User: The target is a bacterial LTXXQ motif family protein: MKKIIVLLLLLTVSVAQAQKNQKAVALAEKLSKVMEFDEDQNAKLLELILDRNNKKRALRKEYADDKDTFKVKAKEVEKAYNKDLRVLAGIEKFKLLVVYRKAKRAANN

The starting antibody Fv, with chains H: and L: each numbered sequentially, is: VH: QVQLVQSGAEVKKPGSSVKVSCKASGYTFKDYGIHWVRQAPGQGLEWMGEIFALEGETDYNQRFKGRVTITADESTSTAYMELSSLRSEDTAVYYCARSMLKRYPILVIWGQGTLVTVSS VL: DIVMTQTPLSLSVTPGQPASISCRSSQSLVNFFGTTLLHWYLQKPGQSPQLLIYEVSKRASGVPDRFSGSGSGTDFTLKISRVEAEDVGVYYCMQSVQTRLTFGQGTKLEIK

A model of the two together, with the target as the first chain:
Amino acid sequence: MKKIIVLLLLLTVSVAQAQKNQKAVALAEKLSKVMEFDEDQNAKLLELILDRNNKKRALRKEYADDKDTFKVKAKEVEKAYNKDLRVLAGIEKFKLLVVYRKAKRAANN
Amino acid sequence: QVQLVQSGAEVKKPGSSVKVSCKASGYTFKDYGIHWVRQAPGQGLEWMGEIFALEGETDYNQRFKGRVTITADESTSTAYMELSSLRSEDTAVYYCARSMLKRYPILVIWGQGTLVTVSS
Amino acid sequence: DIVMTQTPLSLSVTPGQPASISCRSSQSLVNFFGTTLLHWYLQKPGQSPQLLIYEVSKRASGVPDRFSGSGSGTDFTLKISRVEAEDVGVYYCMQSVQTRLTFGQGTKLEIK
Repeated sequence: MKKIIVLLLLLTVSVAQAQKNQKAVALAEKLSKVMEFDEDQNAKLLELILDRNNKKRALRKEYADDKDTFKVKAKEVEKAYNKDLRVLAGIEKFKLLVVYRKAKRAANN
Repeated sequence: QVQLVQSGAEVKKPGSSVKVSCKASGYTFKDYGIHWVRQAPGQGLEWMGEIFALEGETDYNQRFKGRVTITADESTSTAYMELSSLRSEDTAVYYCARSMLKRYPILVIWGQGTLVTVSS
Repeated sequence: DIVMTQTPLSLSVTPGQPASISCRSSQSLVNFFGTTLLHWYLQKPGQSPQLLIYEVSKRASGVPDRFSGSGSGTDFTLKISRVEAEDVGVYYCMQSVQTRLTFGQGTKLEIK
């Protein structure tokens, strides 16, 4: 009984982690196509996305009962991520992302 | 060739606002961040905030509690810093500065500074 | 916020002699890519600050090789091998690893 429950819990944690990584991989591939990244830049972008997601998840747990502090700190994580992304891409490839983001906002309105 | 030229000195009363301009030349304005840094008399340097015109993104030092507003006009290549609800401790020289080409927040080019005096 | 602490706050040096300025940060200045974002500025009397050293040890354009930077993690040093009269002013370290940039208190360099 206990061994089956522990195994089922390990399987559900494993599936949840795989789903989070799949979303990050898909985002990295999409943005890499937008910015015309090579394989090295794509791999570094995936690491940036995973790092951002992990930091935000940790903040959500730490500040579960303090929504205002969570919002401030999560915004800082996003800004640091965007700064690192600008450095990874360089100005010319990053401009491709700006065009893509503007087009996406226009399509959603 | 690359230059940041700021508006002239101002004398203000407590409770009023000031808007300092920073005219950029010699480069593509939207490609670089503009930062604002102040220095009270005989004191050190304090970062106030930045604008990155390419994304229309601003960042502020929370110590000013929303009293600072940073804007940019791409058509004139000019950044602005507005500080509201002025106090005597806001007397300082206000600098604008441009970041390095790779958008590291490494302040390479500085304006000449604008003295803002807040007195009754 | 990252606190930047400079020592000494004032330094008086005989021309031709070396000078050394220390900067300590309250936390690591290493970013995601392994770059250490610690920079040094000089503000000469009556002038705007000017970039001297960036990323710990890289000299800005036009800065003489008598200026050097070193350090890692949280402890950094600016050295001037032979102080000249034009070197007078206030030296600031600055970190840019966080969105909110912070400066040290400044070190005033004077000639004896």

All structures and binding outcomes here are computed, not measured.

The first trial is H:E55Y in CDR-H2, where the glutamate forms salt bridges with target R86 and R101, hydrogen-bonds to N82 and touches F94. Would binding get stronger?

Expert: No, it is predicted to weaken greatly. The variant has no reliable pose, but a bulky, neutral ring probably fits poorly beside those arginines.

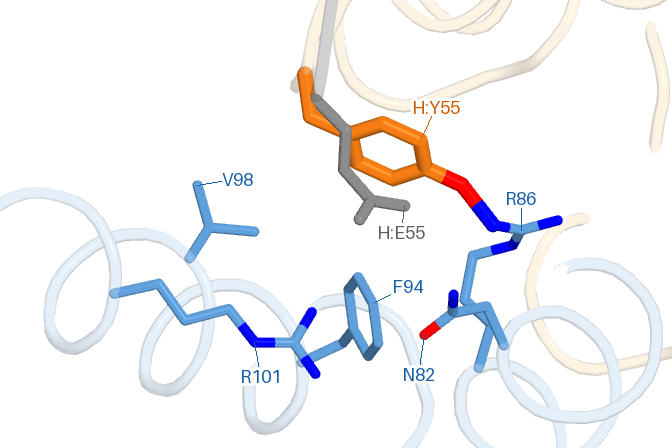
H:E55Y is shown with the old side chain gray, the new one orange, and target N82, R86, F94 and R101 blue. Here and below, any dashes link polar atoms that lie close in one sampled model; the text counts only contacts that most of the models share.

User: H:T58 hydrogen-bonds to target K79 through its backbone. What is expected of H:T58D?

Expert: Binding is likely comparable, so the starting design remains the parent. Aspartate keeps the bond, presumably because it does not involve the side chain.

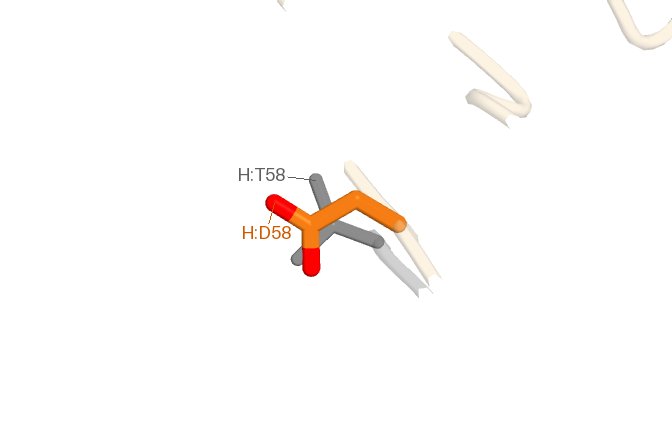
H:T58D is shown with no target residue close enough to draw.

User: H:E57 pairs with target R86 and hydrogen-bonds to N82. Does H:E57H undermine what the parent does well?

Expert: Yes, predicted binding falls sharply. Histidine's placement is uncertain, but being mostly neutral, it probably cannot replace the salt bridge.

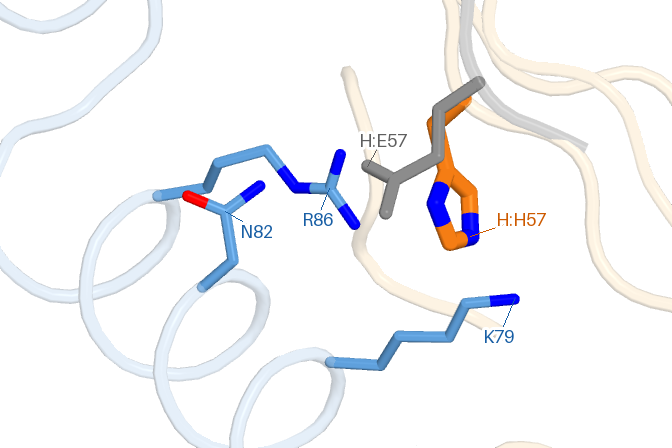
H:E57H is laid onto the parent's pose beside target K79, N82 and R86.

User: H:R103, in CDR-H3, has no consistent target contact. Does H:R103W reduce binding?

Expert: Yes, the model expects weaker binding. No dependable pose emerges, and the parent's contacts do not explain the loss.

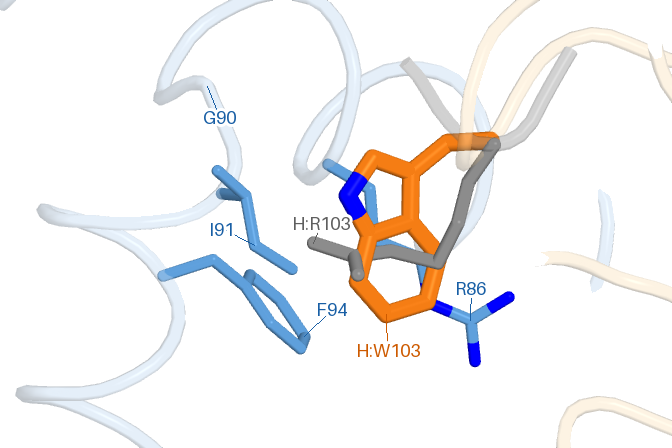
H:R103W appears with target R86, G90, I91 and F94.

User: L:F32, in CDR-L1, rests against target E47, L48 and D51. What's the verdict on L:F32N?

Expert: Unfavorable: weaker predicted binding. The new contacts are unresolved, but a small polar amide probably covers this helical surface less well than the ring.

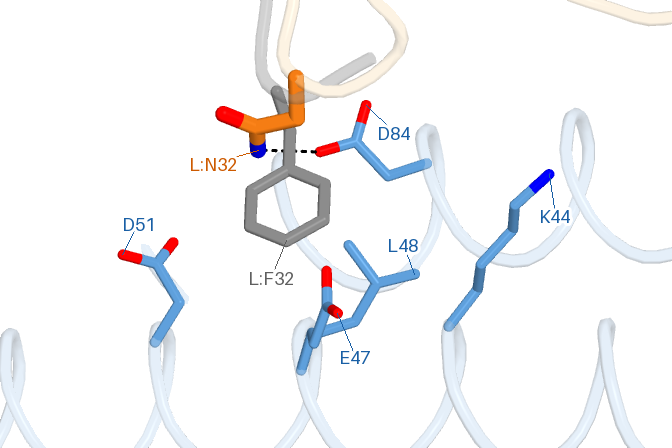
L:F32N is shown near target E47, L48 and D51.

User: If the binder carried L:F32A at that same patch, would binding get stronger?

Expert: No, it is expected to be far weaker. The model settles on no clear pose; a methyl group likely leaves most of the ring's space empty.

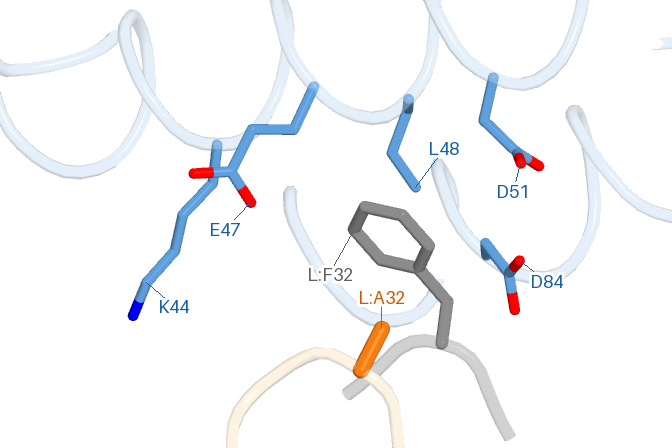
L:F32A is shown near target E47, L48 and D51.

User: How should L:F32Q compare with the parent and its phenylalanine?

Expert: It is likely to be severely impaired. Glutamine cannot be placed reliably, but the result suggests that a longer polar chain is no substitute for a flat, nonpolar face.

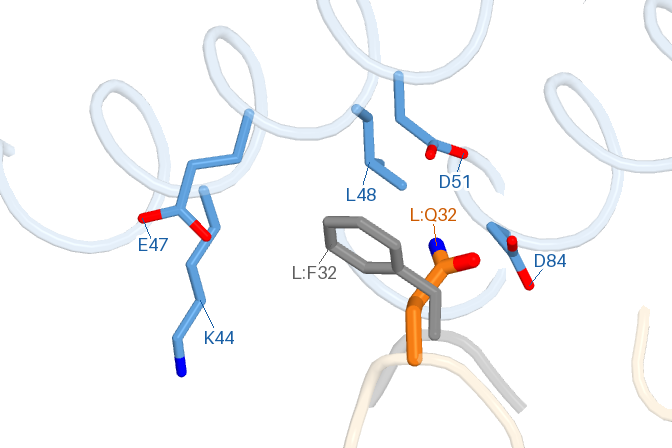
L:F32Q is overlaid on the parent's pose near target E47, L48 and D51.

User: Does L:F32R, beside the target's acidic E47 and D51, undermine the parent's binding?

Expert: Yes, by a large predicted margin, and with no trustworthy pose. Arginine could in principle pair with those acids, so I infer that packing matters more here than complementary charge. L:F32 stays.

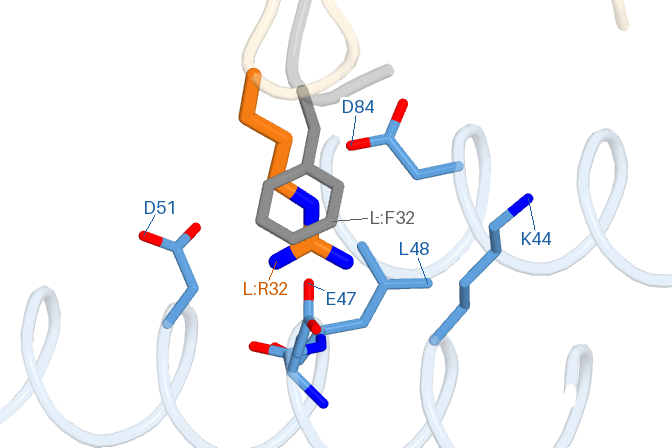
L:F32R is overlaid on the parent's pose near target K44, E47, L48 and D51.

User: L:T99, in CDR-L3, only grazes target K79, A80 and K83. Does L:T99W reduce binding?

Expert: No, it increases predicted binding, and this variant becomes the parent. Tryptophan lies against target K83. Its broad indole probably spans a gap that threonine leaves open, meeting the hydrocarbon stretch of the lysine.

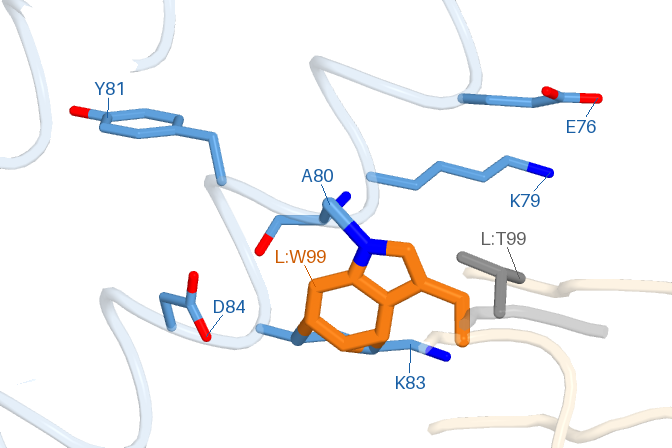
L:T99W appears with target K79, A80, K83 and D84.

User: With L:W99 now against target K83, what's the verdict on L:W99K?

Expert: Unfavorable: much weaker predicted binding, so tryptophan is kept. The pose is uncertain, but lysine gives up the ring and may be repelled by target K79 and K83.

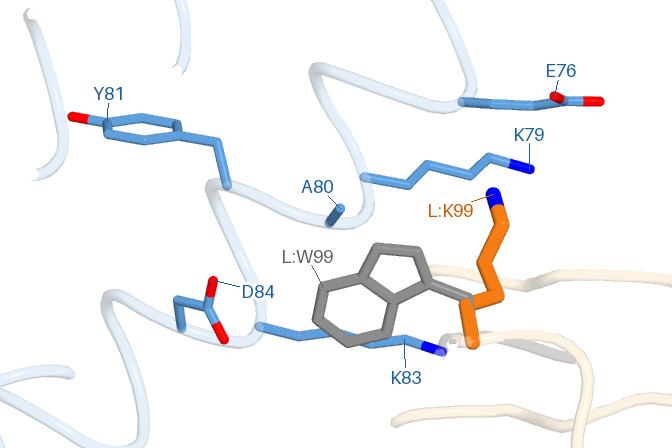
L:W99K is laid onto the parent's pose beside target K79, K83 and D84.

User: In this parent, H:E55 hydrogen-bonds to target N82 and touches F94 and V98. Would H:E55D strengthen binding?

Expert: Yes, it is predicted to, and the change is carried forward. Aspartate only brushes target N82, R86, F94 and V98, so its own contacts do not explain the gain. Elsewhere, H:D59 now meets target K83, while L:W99 hydrogen-bonds to target D84 and reaches V87. The shorter side chain may let the Fv settle differently while keeping the negative charge that tyrosine lacks.

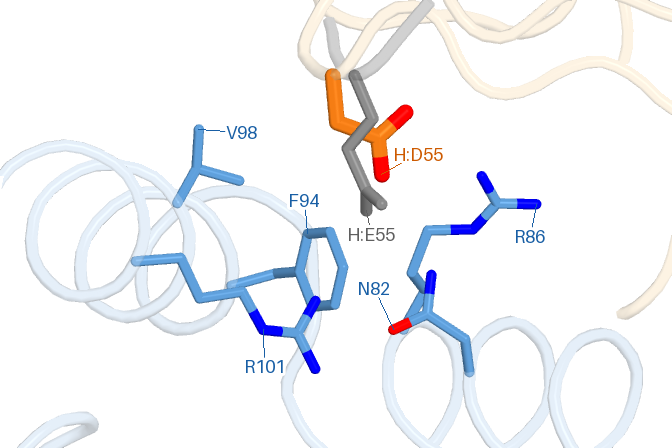
H:E55D is shown with target N82, R86, F94 and V98.

User: H:F52, in CDR-H2, sits against target R86, I91 and F94. What is the expected outcome of H:F52I?

Expert: Binding is likely impaired relative to the parent. Isoleucine retains only the R86 contact, and H:D59 no longer packs against target K83. Hydrophobicity alone seems insufficient without the ring's reach.

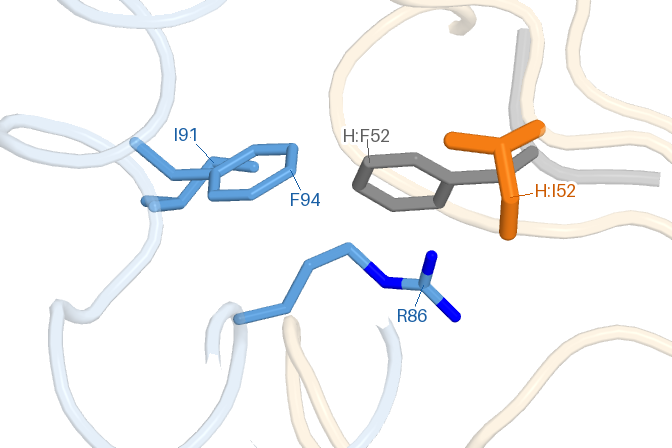
H:F52I appears beside target R86, I91 and F94.

User: H:K102, in CDR-H3, makes only glancing contact with target V87. Does H:K102N undermine the parent?

Expert: No, it is predicted to build on it, and becomes the new parent. Asparagine nestles against target G90 and hydrogen-bonds to the backbone of I91. A short amide probably suits this exposed main chain better than a long, charged lysine. That apparently outweighs the packing lost between H:D59 and target K83, and between L:F33 and target L48.

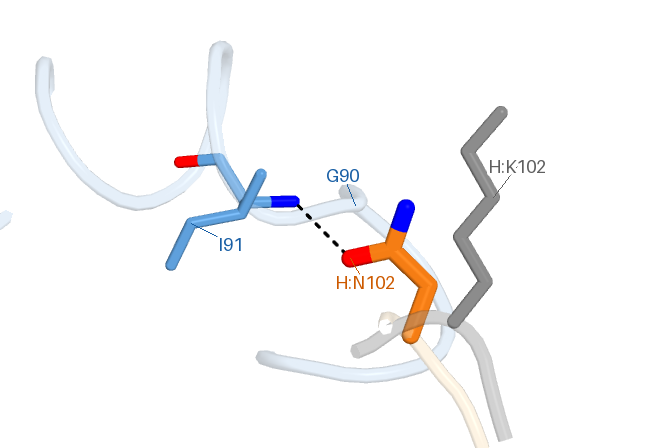
H:K102N is shown with target G90 and I91.

User: H:D31, in CDR-H1, touches target I91 and forms a salt bridge with K95, but lies near the like-charged E92. Does H:D31L reduce binding?

Expert: Yes, predicted binding drops. Leucine still touches target I91 but loses the salt bridge, and L:F33 loses contact with target D84. H:D55 gains a hydrogen bond to target N82 and H:D59 regains its packing against K83, without making up the difference. Pairing with K95 seems worth more than relieving the repulsion from E92.

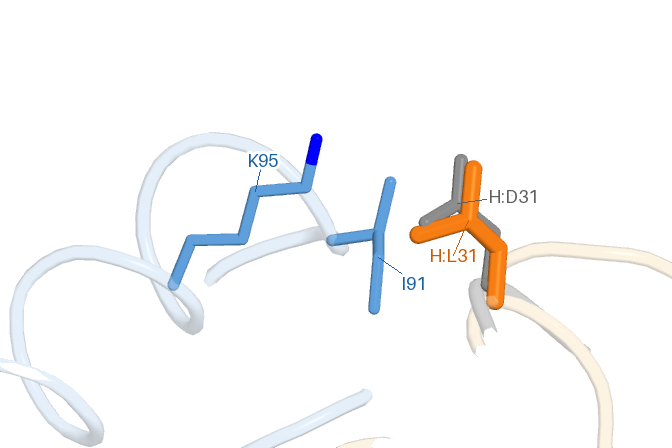
H:D31L appears beside target I91 and K95.

User: Which design ranks best overall?

Expert: The one carrying H:E55D/H:K102N/L:T99W, which has a confidently modelled interface and is predicted to bind far better than the start.

Its sequence is: VH: QVQLVQSGAEVKKPGSSVKVSCKASGYTFKDYGIHWVRQAPGQGLEWMGEIFALDGETDYNQRFKGRVTITADESTSTAYMELSSLRSEDTAVYYCARSMLNRYPILVIWGQGTLVTVSS VL: DIVMTQTPLSLSVTPGQPASISCRSSQSLVNFFGTTLLHWYLQKPGQSPQLLIYEVSKRASGVPDRFSGSGSGTDFTLKISRVEAEDVGVYYCMQSVQWRLTFGQGTKLEIK

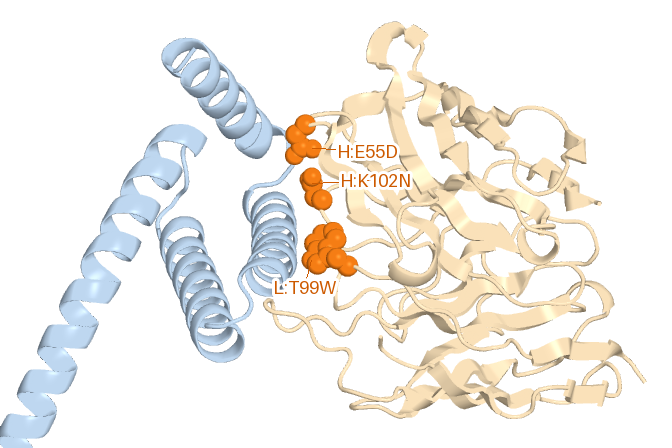
The final complex shows the target in pale blue and the binder in pale orange, with side chains that differ from the start as orange spheres.

User: What does this target want from a binder?

Expert: The predictions favor aromatic rings against its helices: L:F32 on target E47, L48 and D51, H:F52 on R86 and I91, and L:W99 on K83 and V87, with a hydrogen bond to D84. L:F33, H:L54, H:L101 and H:Y104 add packing, and H:E50 and H:D59 pair with target K83, though no trial tests these positions.

They also favor acids at H:31, H:55 and H:57, with aspartate preferred to glutamate at H:55, and a short amide at H:102 to meet the target's backbone. H:58 binds through its own backbone and accepts threonine or aspartate.

The changes they disfavor are swapping those acids for neutral side chains, putting small, polar or charged residues at L:32, and introducing isoleucine at H:52, lysine at L:99 or tryptophan at H:103.